Q: The target is an acetyltransferase from Bacilli: MDYVINNLLPSHEALQELYLSVGWHIYVARNKNMQLLLKNAYTYVTAWHDEQLIGLCRVISDGLTIAYIQDILIRPEFQNKGLGSHLIKDISQQLEGMRQIVLITDATSETIAFYKANQLKVLDE

The starting minibinder is: SAIQIGSPPPRLDAVFNPESDIAILTKGKMTKPDARGLKRQFRQEVRRELEKAKAEGDLDEDELEEATFEALEEAAIEVILALIRRLARER

Computed backbone of the complex, before any changes:
């Protein structure tokens, strides 16, 4: 409960820290200015605890028909506290006019259960 | 419990391992597209992009990991475009 969700743009360094915390080294290696990941997104949300960036979700979209959730990540220490669901709820509200929200991911039971709890359906079900 | 797992592109071993799977998750009004066809398309696009990257020269482990990540992103875009085309045909 000690977090806020808003649209503040994190520093390059805060973004590096977040992506590395979840093991996504390639994002850091390929992006000399990580702020562009968010600046060039259709929309995003960020989550903060005591001014520390602890999570984000970013979206690619044409603005009309479909939105693709490209990244959603939370620092390990802040996982399992409902923050992921809160990020998806905020993004879903922003995308209310879209015909579809879509993502592609590994079909692990934990990942699938998380997204199903947030009103997404596996396409083959 | 709301276990948070990042939403990366699928891992490479899930894409090409016959005992692993990828998932396409959606929210909204969608007729039932051919999900098996979309997954096959995704895998084909990943393979195509990796073959293009490897054709430019031998790749070390870091270069292969980067090429894999880029291939996964491009394949995701192609699946999104296929879904857009399907939605357009439903009119």
């Amino acid at each position: 409960m000690d977090y806020v969700i808003n649209n503040l743009l994190p520093s390059h360094e805060a973004l590096q820290e977040l992506y590395l915390s979840v093991g996504w080294h390639i994002y850091v290696a390929r992006n000399k200015n990580m702020q562009l990941l968010l600046k060039n997104a259709y929309t995003y949300v960020t989550a903060w605890h005591d001014e520390q960036l602890i999570g984000l979700c970013r979206v690619i979209s044409d603005g009309l028909t479909i939105a693709y959730i490209q990244d959603i990540l939370i620092r390990p220490e802040f996982q399992n506290k409902g923050l992921g669901s809160h990020l998806i709820k905020d993004i879903s509200q922003q995308l209310e006019g879209m015909r579809q929200i879509v993502l592609i991911t590994d079909a692990t039971s934990e990942t699938i259960a998380f997204y199903k709890a947030n009103q997404l359906k596996v396409l083959d079900e | 419990s709301a276990i948070q797992i990042g939403s990366p592109p699928p891992r490479l071993d899930a894409v090409f391992n016959p005992e692993s799977d990828i998932a396409i998750l959606t929210k909204g009004k969608m007729t039932k597209p051919d999900a098996r066809g979309l997954k096959r398309q995704f895998r084909q696009e990943v393979r195509r992009e990796l073959e293009k990257a490897k054709a430019e020269g031998d790749l070390d482990e870091d270069e292969l990991e980067e090429a894999t990540f880029e291939a996964l992103e491009e394949a995701a875009i192609e699946v999104i475009l296929a879904l857009i085309r399907r939605l357009a045909r439903e009119r």

A: Every structure here, and every gain or loss in binding, is a computational estimate rather than a measurement.

Q: True or false: relative to the starting design, p.Ser7Gly+p.Glu66Leu would favor binding.

A: True, as predicted. In the binder's third helix, Glu66 only grazes the target, whereas Leu66 packs against target Arg30, plausibly along its nonpolar stem. Loop position 7 makes little contact either way. This variant becomes the parent, the best design so far, on which further edits build.

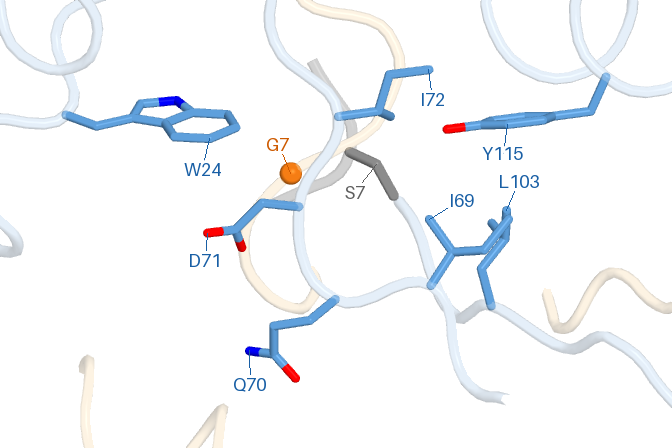
p.Ser7Gly near target Trp24, Gln70 and Ile72, with old side chains gray, new ones orange and target residues blue. Only one of the repeated predictions is pictured each time, with dashes for its possible hydrogen bonds; the text counts only contacts that most of the models share.

Q: What does p.Gly7Ile+p.Lys29Gly do to affinity?

A: It lowers predicted affinity. Binder Ile7 reaches target Ile104, but loop residue 29 loses its backbone hydrogen bond to target Gln100, which binder Met30 also leaves. Those losses may outweigh the new contact. The parent stays.

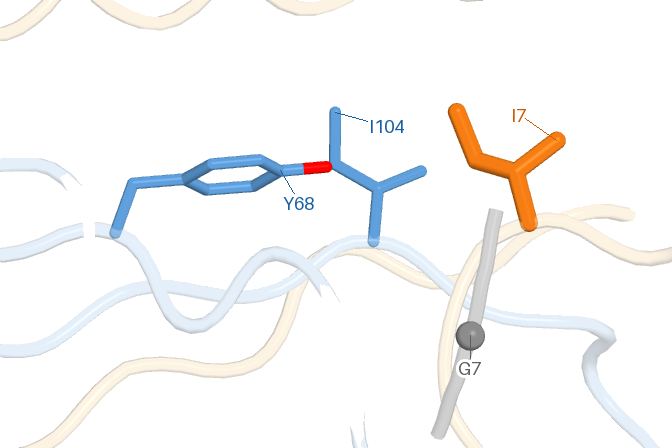
p.Gly7Ile near target Tyr68 and Ile104, with the old binder laid onto the new pose.

Q: Is the p.Ile22Met+p.Ile24Ala variant stronger or weaker than the parent?

A: Weaker, in the model. Both edits lie in the binder's first strand. Met22 adds packing on target Ile104, and Ala24 keeps its contacts with target Leu123. Both replace branched side chains that suit strands, which might be the cost. Neither is kept.

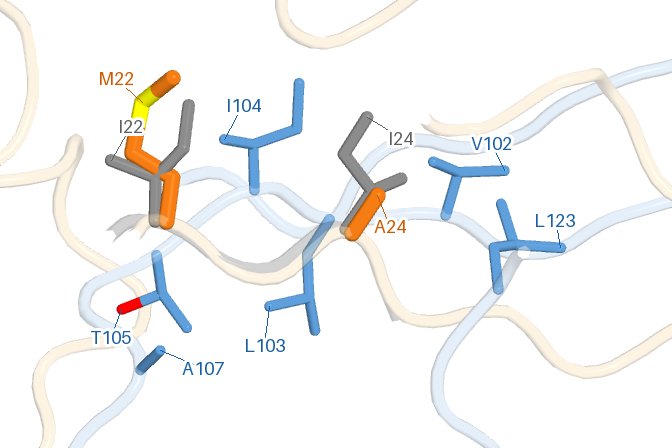
p.Ile22Met+p.Ile24Ala near target Ile104 and Leu123.

Q: What's the effect of p.Ile5Arg+p.Ala23Met?

A: Negative, and heavily so: no reliable complex is predicted. In the parent, Ile5 packs on target Phe114, while Ala23 pairs its backbone with target Thr105 and sits against target Ala107. Charge at the first site or bulk at the second could be responsible. Both are dropped.

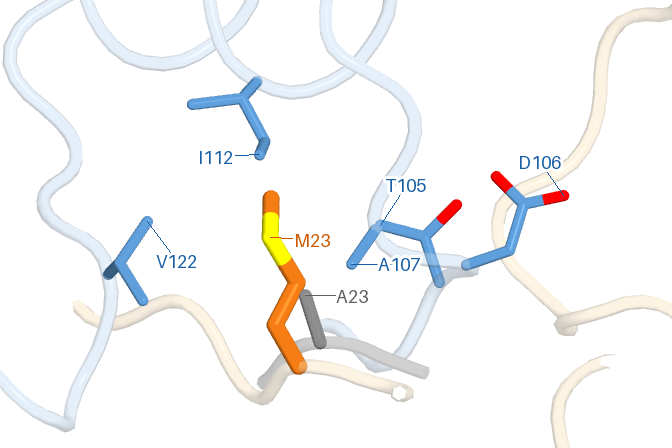
p.Ala23Met near target Thr105 and Ala107.

Q: Evaluate the effect of p.Pro10Leu+p.Leu38Ala.

A: Predicted affinity decreases. Binder Leu10 keeps proline's contacts with target Ile104 and Thr105 and adds Asp106, while Ala38 loses a faint touch on target Leu123. Reduced loop rigidity or poorer support within the binder's second helix may matter more. The parent is unchanged.

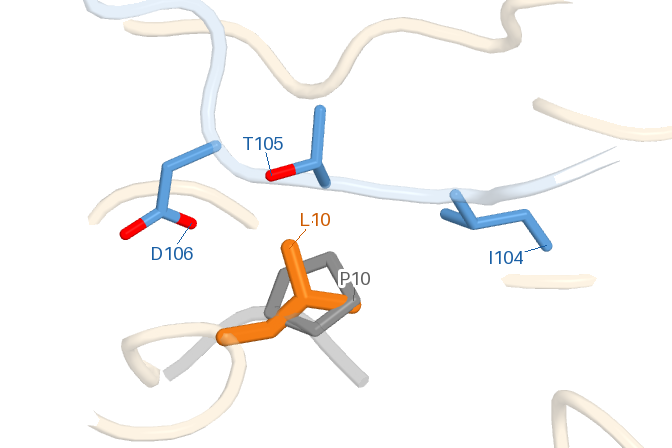
p.Pro10Leu beside target Ile104, Thr105 and Asp106.

Q: True or false: p.Pro9Arg+p.Lys27Arg would favor binding.

A: True, by prediction. Binder Pro9 hardly meets the target, but Arg9 forms a salt bridge with target Asp71 and a hydrogen bond to target Tyr27, despite the nearby positive charge of target Arg58. Binder Pro8 gains contacts too, and Arg27 preserves backbone pairing with target Ile101. The loop seems the likelier source of the gain, though neither edit is isolated. This is the new parent.

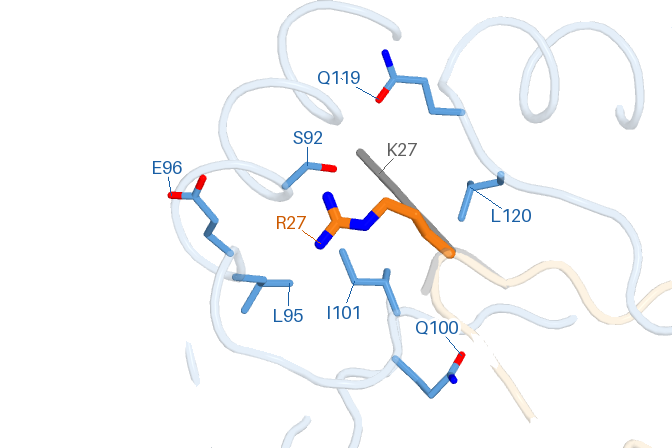
p.Lys27Arg near target Ile101 and Gln119.

Q: What does p.Arg27Phe+p.Leu66Glu do to affinity?

A: It sharply lowers predicted affinity, leaving no trustworthy pose. The edits remove the binder side chains that pack on target Ile101 and Arg30. Since the starting design docks with Glu66, suspicion falls more on the rigid aromatic ring at 27. Both are discarded.

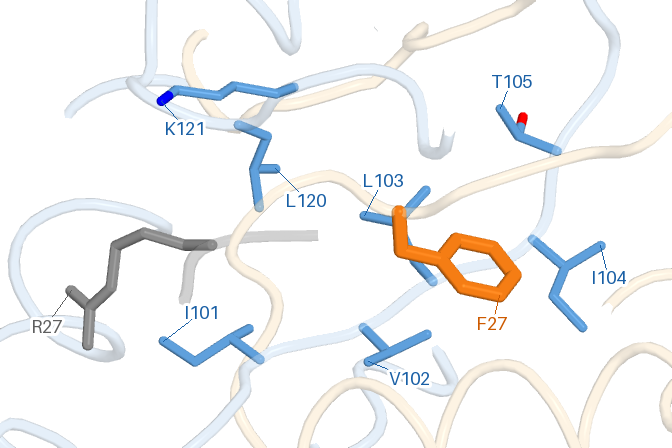
p.Arg27Phe near target Ile101, with the variant laid onto the parent's pose.

Q: Does p.Pro10Ala+p.Phe69Leu make a stronger binder or a weaker one?

A: A weaker one is predicted. Binder Leu69 still packs on target Ile26 and Tyr27 and adds Arg30. But Ala10 lets go of target Ile104, Thr105 and Asp106, and binder Gly7 and Pro8 lose contacts, suggesting that proline helps organize this loop. The parent stands.

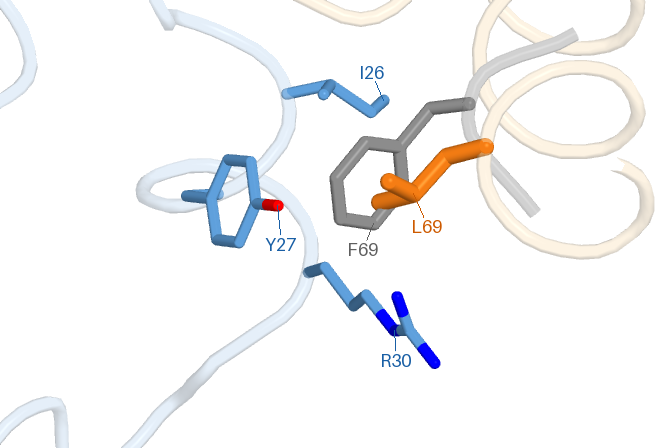
p.Phe69Leu facing target Ile26, Tyr27 and Arg30.

Q: What's the effect of p.Ile24Val+p.Ile80Val?

A: Positive, as computed. Binder residue 24, previously against target Leu123, now packs on target Ile104 and Asp124 and hydrogen-bonds to the latter through its backbone. Helical Val80 keeps target Ile66 and Tyr68 but loses Val102. Slightly smaller branched side chains may let strand and helix settle better. Both enter the parent.

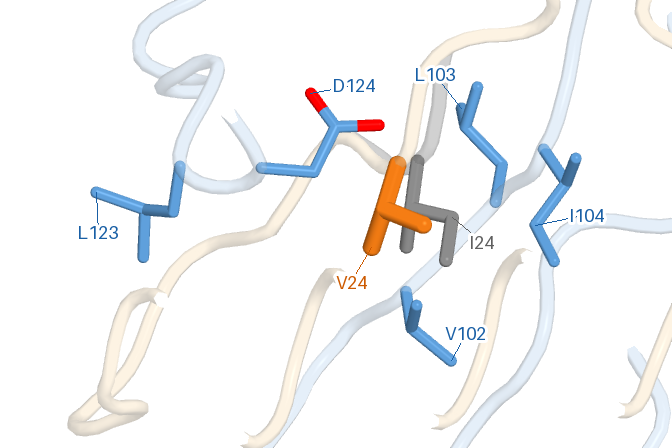
p.Ile24Val near target Ile104, Leu123 and Asp124.

Q: Evaluate p.Ile5Val+p.Asp21Pro.

A: Modelled affinity increases. Binder position 5 only brushes the target before and after, and Pro21 retains the backbone hydrogen bond to target Ala107. These contacts explain little, though proline may stiffen the approach to the strand. Binder Leu72 also gains a backbone hydrogen bond to target Gln70. Both edits carry forward.

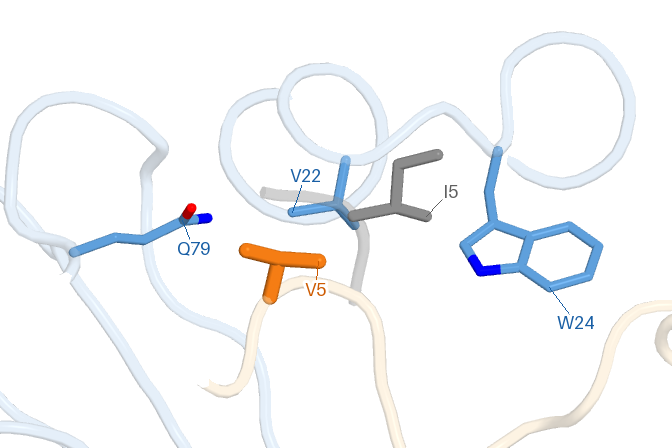
p.Ile5Val near target Val22, Trp24 and Gln79.

Q: True or false: p.Phe69Tyr+p.Leu87Phe would favor binding.

A: False; it is predicted to disfavor binding greatly. Binder Phe69 packs on target Tyr19, Trp24 and Tyr27, whereas Tyr69 keeps only Tyr27, perhaps because its hydroxyl fits this aromatic patch poorly. At the helix's far end, Phe87 adds target Ile66 and Gln100 to Arg99, without rescuing the pair. Neither stays.

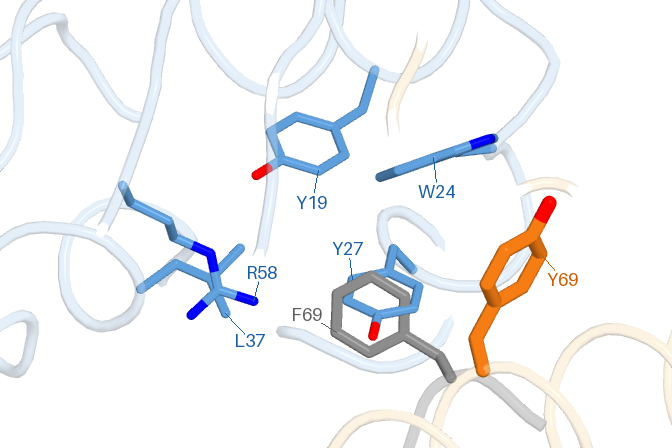
p.Phe69Tyr near target Tyr19, Trp24 and Tyr27.

Q: What does p.Ser1Leu+p.Val80Ile do to affinity?

A: It lowers it substantially, in the prediction. The binder's loosely placed terminus now packs on target Phe114 and Ala117, and Ile80 touches target Ile66 and Tyr68 just as valine does. Binder Glu65, however, loses contacts with target Trp24 and His25, hinting at a shifted fit. The parent is retained.

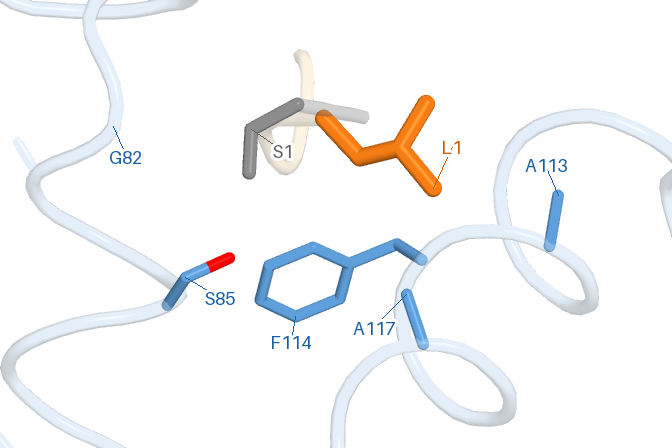
p.Ser1Leu near target Phe114 and Ala117.

Q: Is p.Ala76Glu+p.Leu87Phe stronger or weaker than the parent?

A: Weaker, as modelled. Binder Glu76 stays on target Tyr68 and adds a hydrogen bond to target Gln70, but binder Arg9 loses its packing there, possibly through crowding. Phe87 trades packing on target Arg99 for a backbone hydrogen bond. Both are set aside.

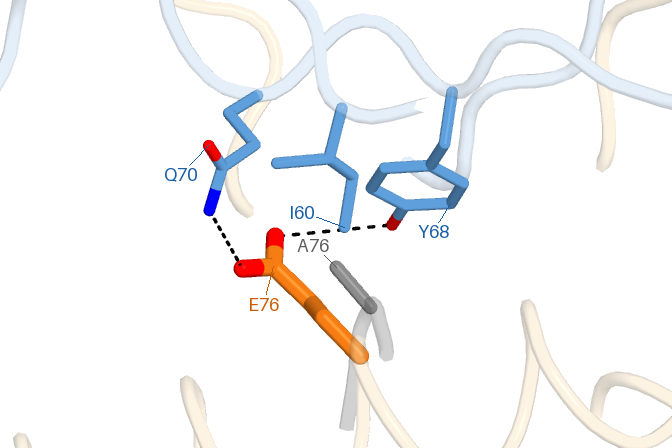
p.Ala76Glu beside target Tyr68 and Gln70.

Q: What's the effect of p.Arg27Glu+p.Glu65Ile?

A: Negative, severely, with no credible docking predicted. Binder Glu65 hydrogen-bonds to the backbone of target His25, Ile26 and Tyr27, which isoleucine's side chain cannot do. The other edit reverses the binder's charge beside target Ile101. Either could be the cause, and neither is kept.

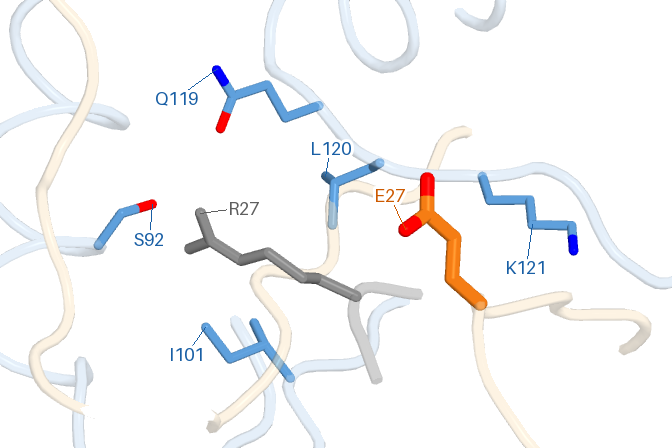
p.Arg27Glu near target Ile101, with the variant laid onto the parent's pose.

Q: Evaluate p.Gly28Glu+p.Phe42Leu.

A: Predicted affinity falls steeply, and the pose becomes uncertain. Binder Gly28 makes a backbone hydrogen bond to target Gln100, perhaps in a shape glutamate resists. Phe42, in the second helix, packs on target Ile104, which leucine may cover less well. The parent remains.

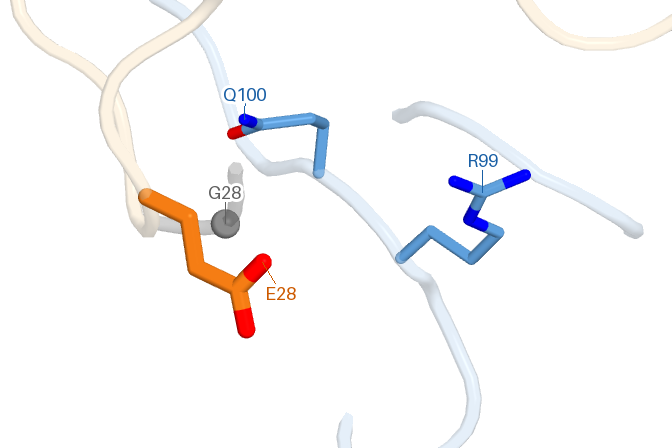
p.Gly28Glu beside target Arg99 and Gln100.

Q: True or false: p.Val79Leu+p.Leu83His would favor binding.

A: False; a large loss is predicted. Binder Val79 packs on target Tyr68, but Leu79 merely skims it. His83 keeps target Ile66 and loses Val102, consistent with a polar ring being ill suited to this hydrophobic surface. Both are dropped.

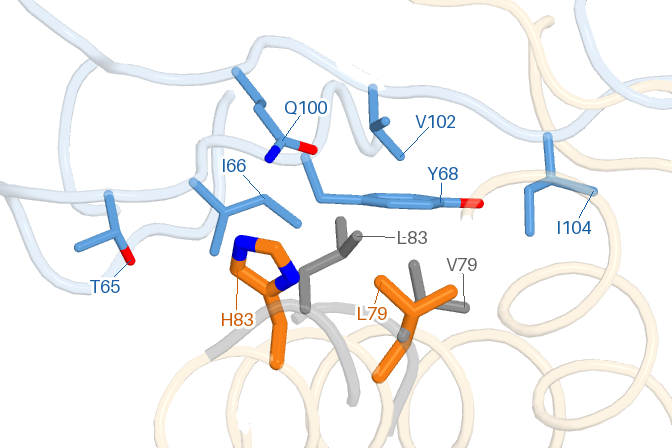
p.Val79Leu+p.Leu83His facing target Ile66, Tyr68 and Val102.

Q: What does p.Ile3Met+p.Arg9Asn do to affinity?

A: It lowers computed affinity considerably. Short, neutral Asn9 loses arginine's salt bridge with target Asp71 and its packing on target Trp24 and Gln70, probably the main cost. Binder residue 3 also moves from target Asn80 to Glu110 and Thr111. The parent stays.

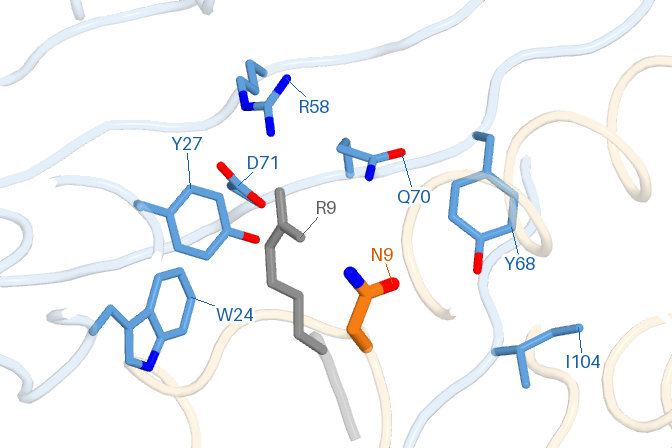
p.Arg9Asn near target Trp24, Gln70 and Asp71.

Q: Is the p.Lys29Leu+p.Glu65Lys variant stronger or weaker?

A: Far weaker by prediction, with no dependable pose. Binder Lys29 scarcely contacts target Arg99 and Gln100, so Glu65 is the likelier loss: lysine, like isoleucine, cannot accept hydrogen bonds from the target backbone through its side chain. Neither edit is adopted.

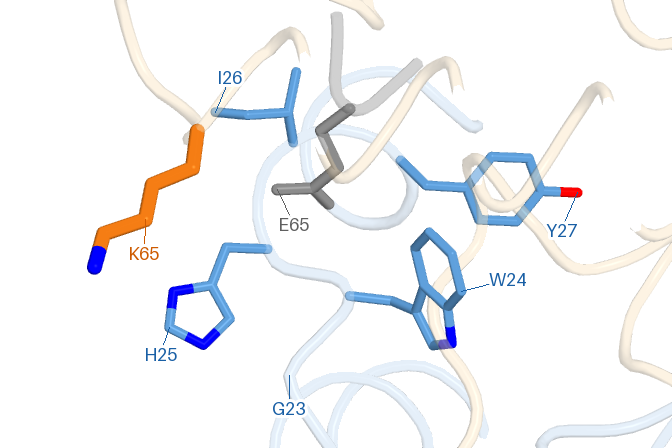
p.Glu65Lys near target His25, Ile26 and Tyr27, with the variant laid onto the parent's pose.

Q: Which design is best overall?

A: The parent from step ten, predicted to bind far better than the start, with a confidently modelled interface. It carries p.Ile5Val+p.Ser7Gly+p.Pro9Arg+p.Asp21Pro+p.Ile24Val+p.Lys27Arg+p.Glu66Leu+p.Ile80Val.

Its sequence is: SAIQVGGPRPRLDAVFNPESPIAVLTRGKMTKPDARGLKRQFRQEVRRELEKAKAEGDLDEDELELATFEALEEAAIEVVLALIRRLARER

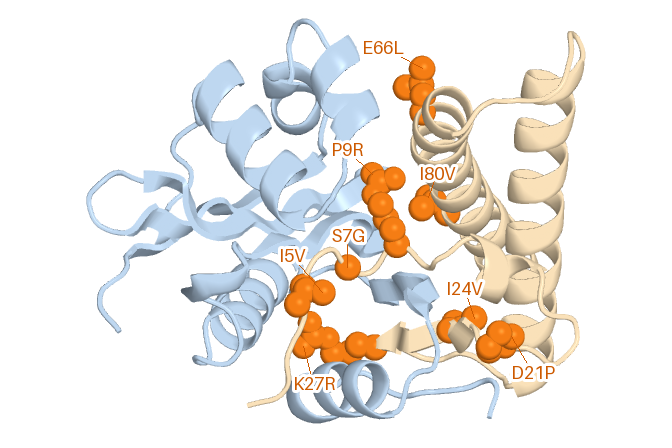
The final complex, target pale blue and binder pale orange, with side chains that differ from the start as orange spheres.

Q: What does this target want from a binder?

A: The predictions favor a binder strand, residues 23 to 27, paired with the target backbone at Ile101, Leu103 and Thr105 on one side and Lys121 and Leu123 on the other. It has small Ala23, branched Val24, hydrophobic Leu25 and a long, basic residue at 27, followed by Gly28. In the binder's opening loop, they favor Arg9 reaching target Asp71, flanked by prolines.

On the binder's third helix, they favor Glu65 accepting hydrogen bonds from the target backbone, Leu66 beside target Tyr27, and Phe69 against the aromatic patch. Modest nonpolar residues at 76, 79, 80 and 83 cover target Ile66, Tyr68 and Val102.

Because the edits come in pairs, individual blame is inferred. The predictions argue against replacing binder Arg9, Pro10 or Glu65, adding bulk at 23 or 28, placing an aromatic or acidic residue at 27, and putting polar groups at 69, 76 or 83.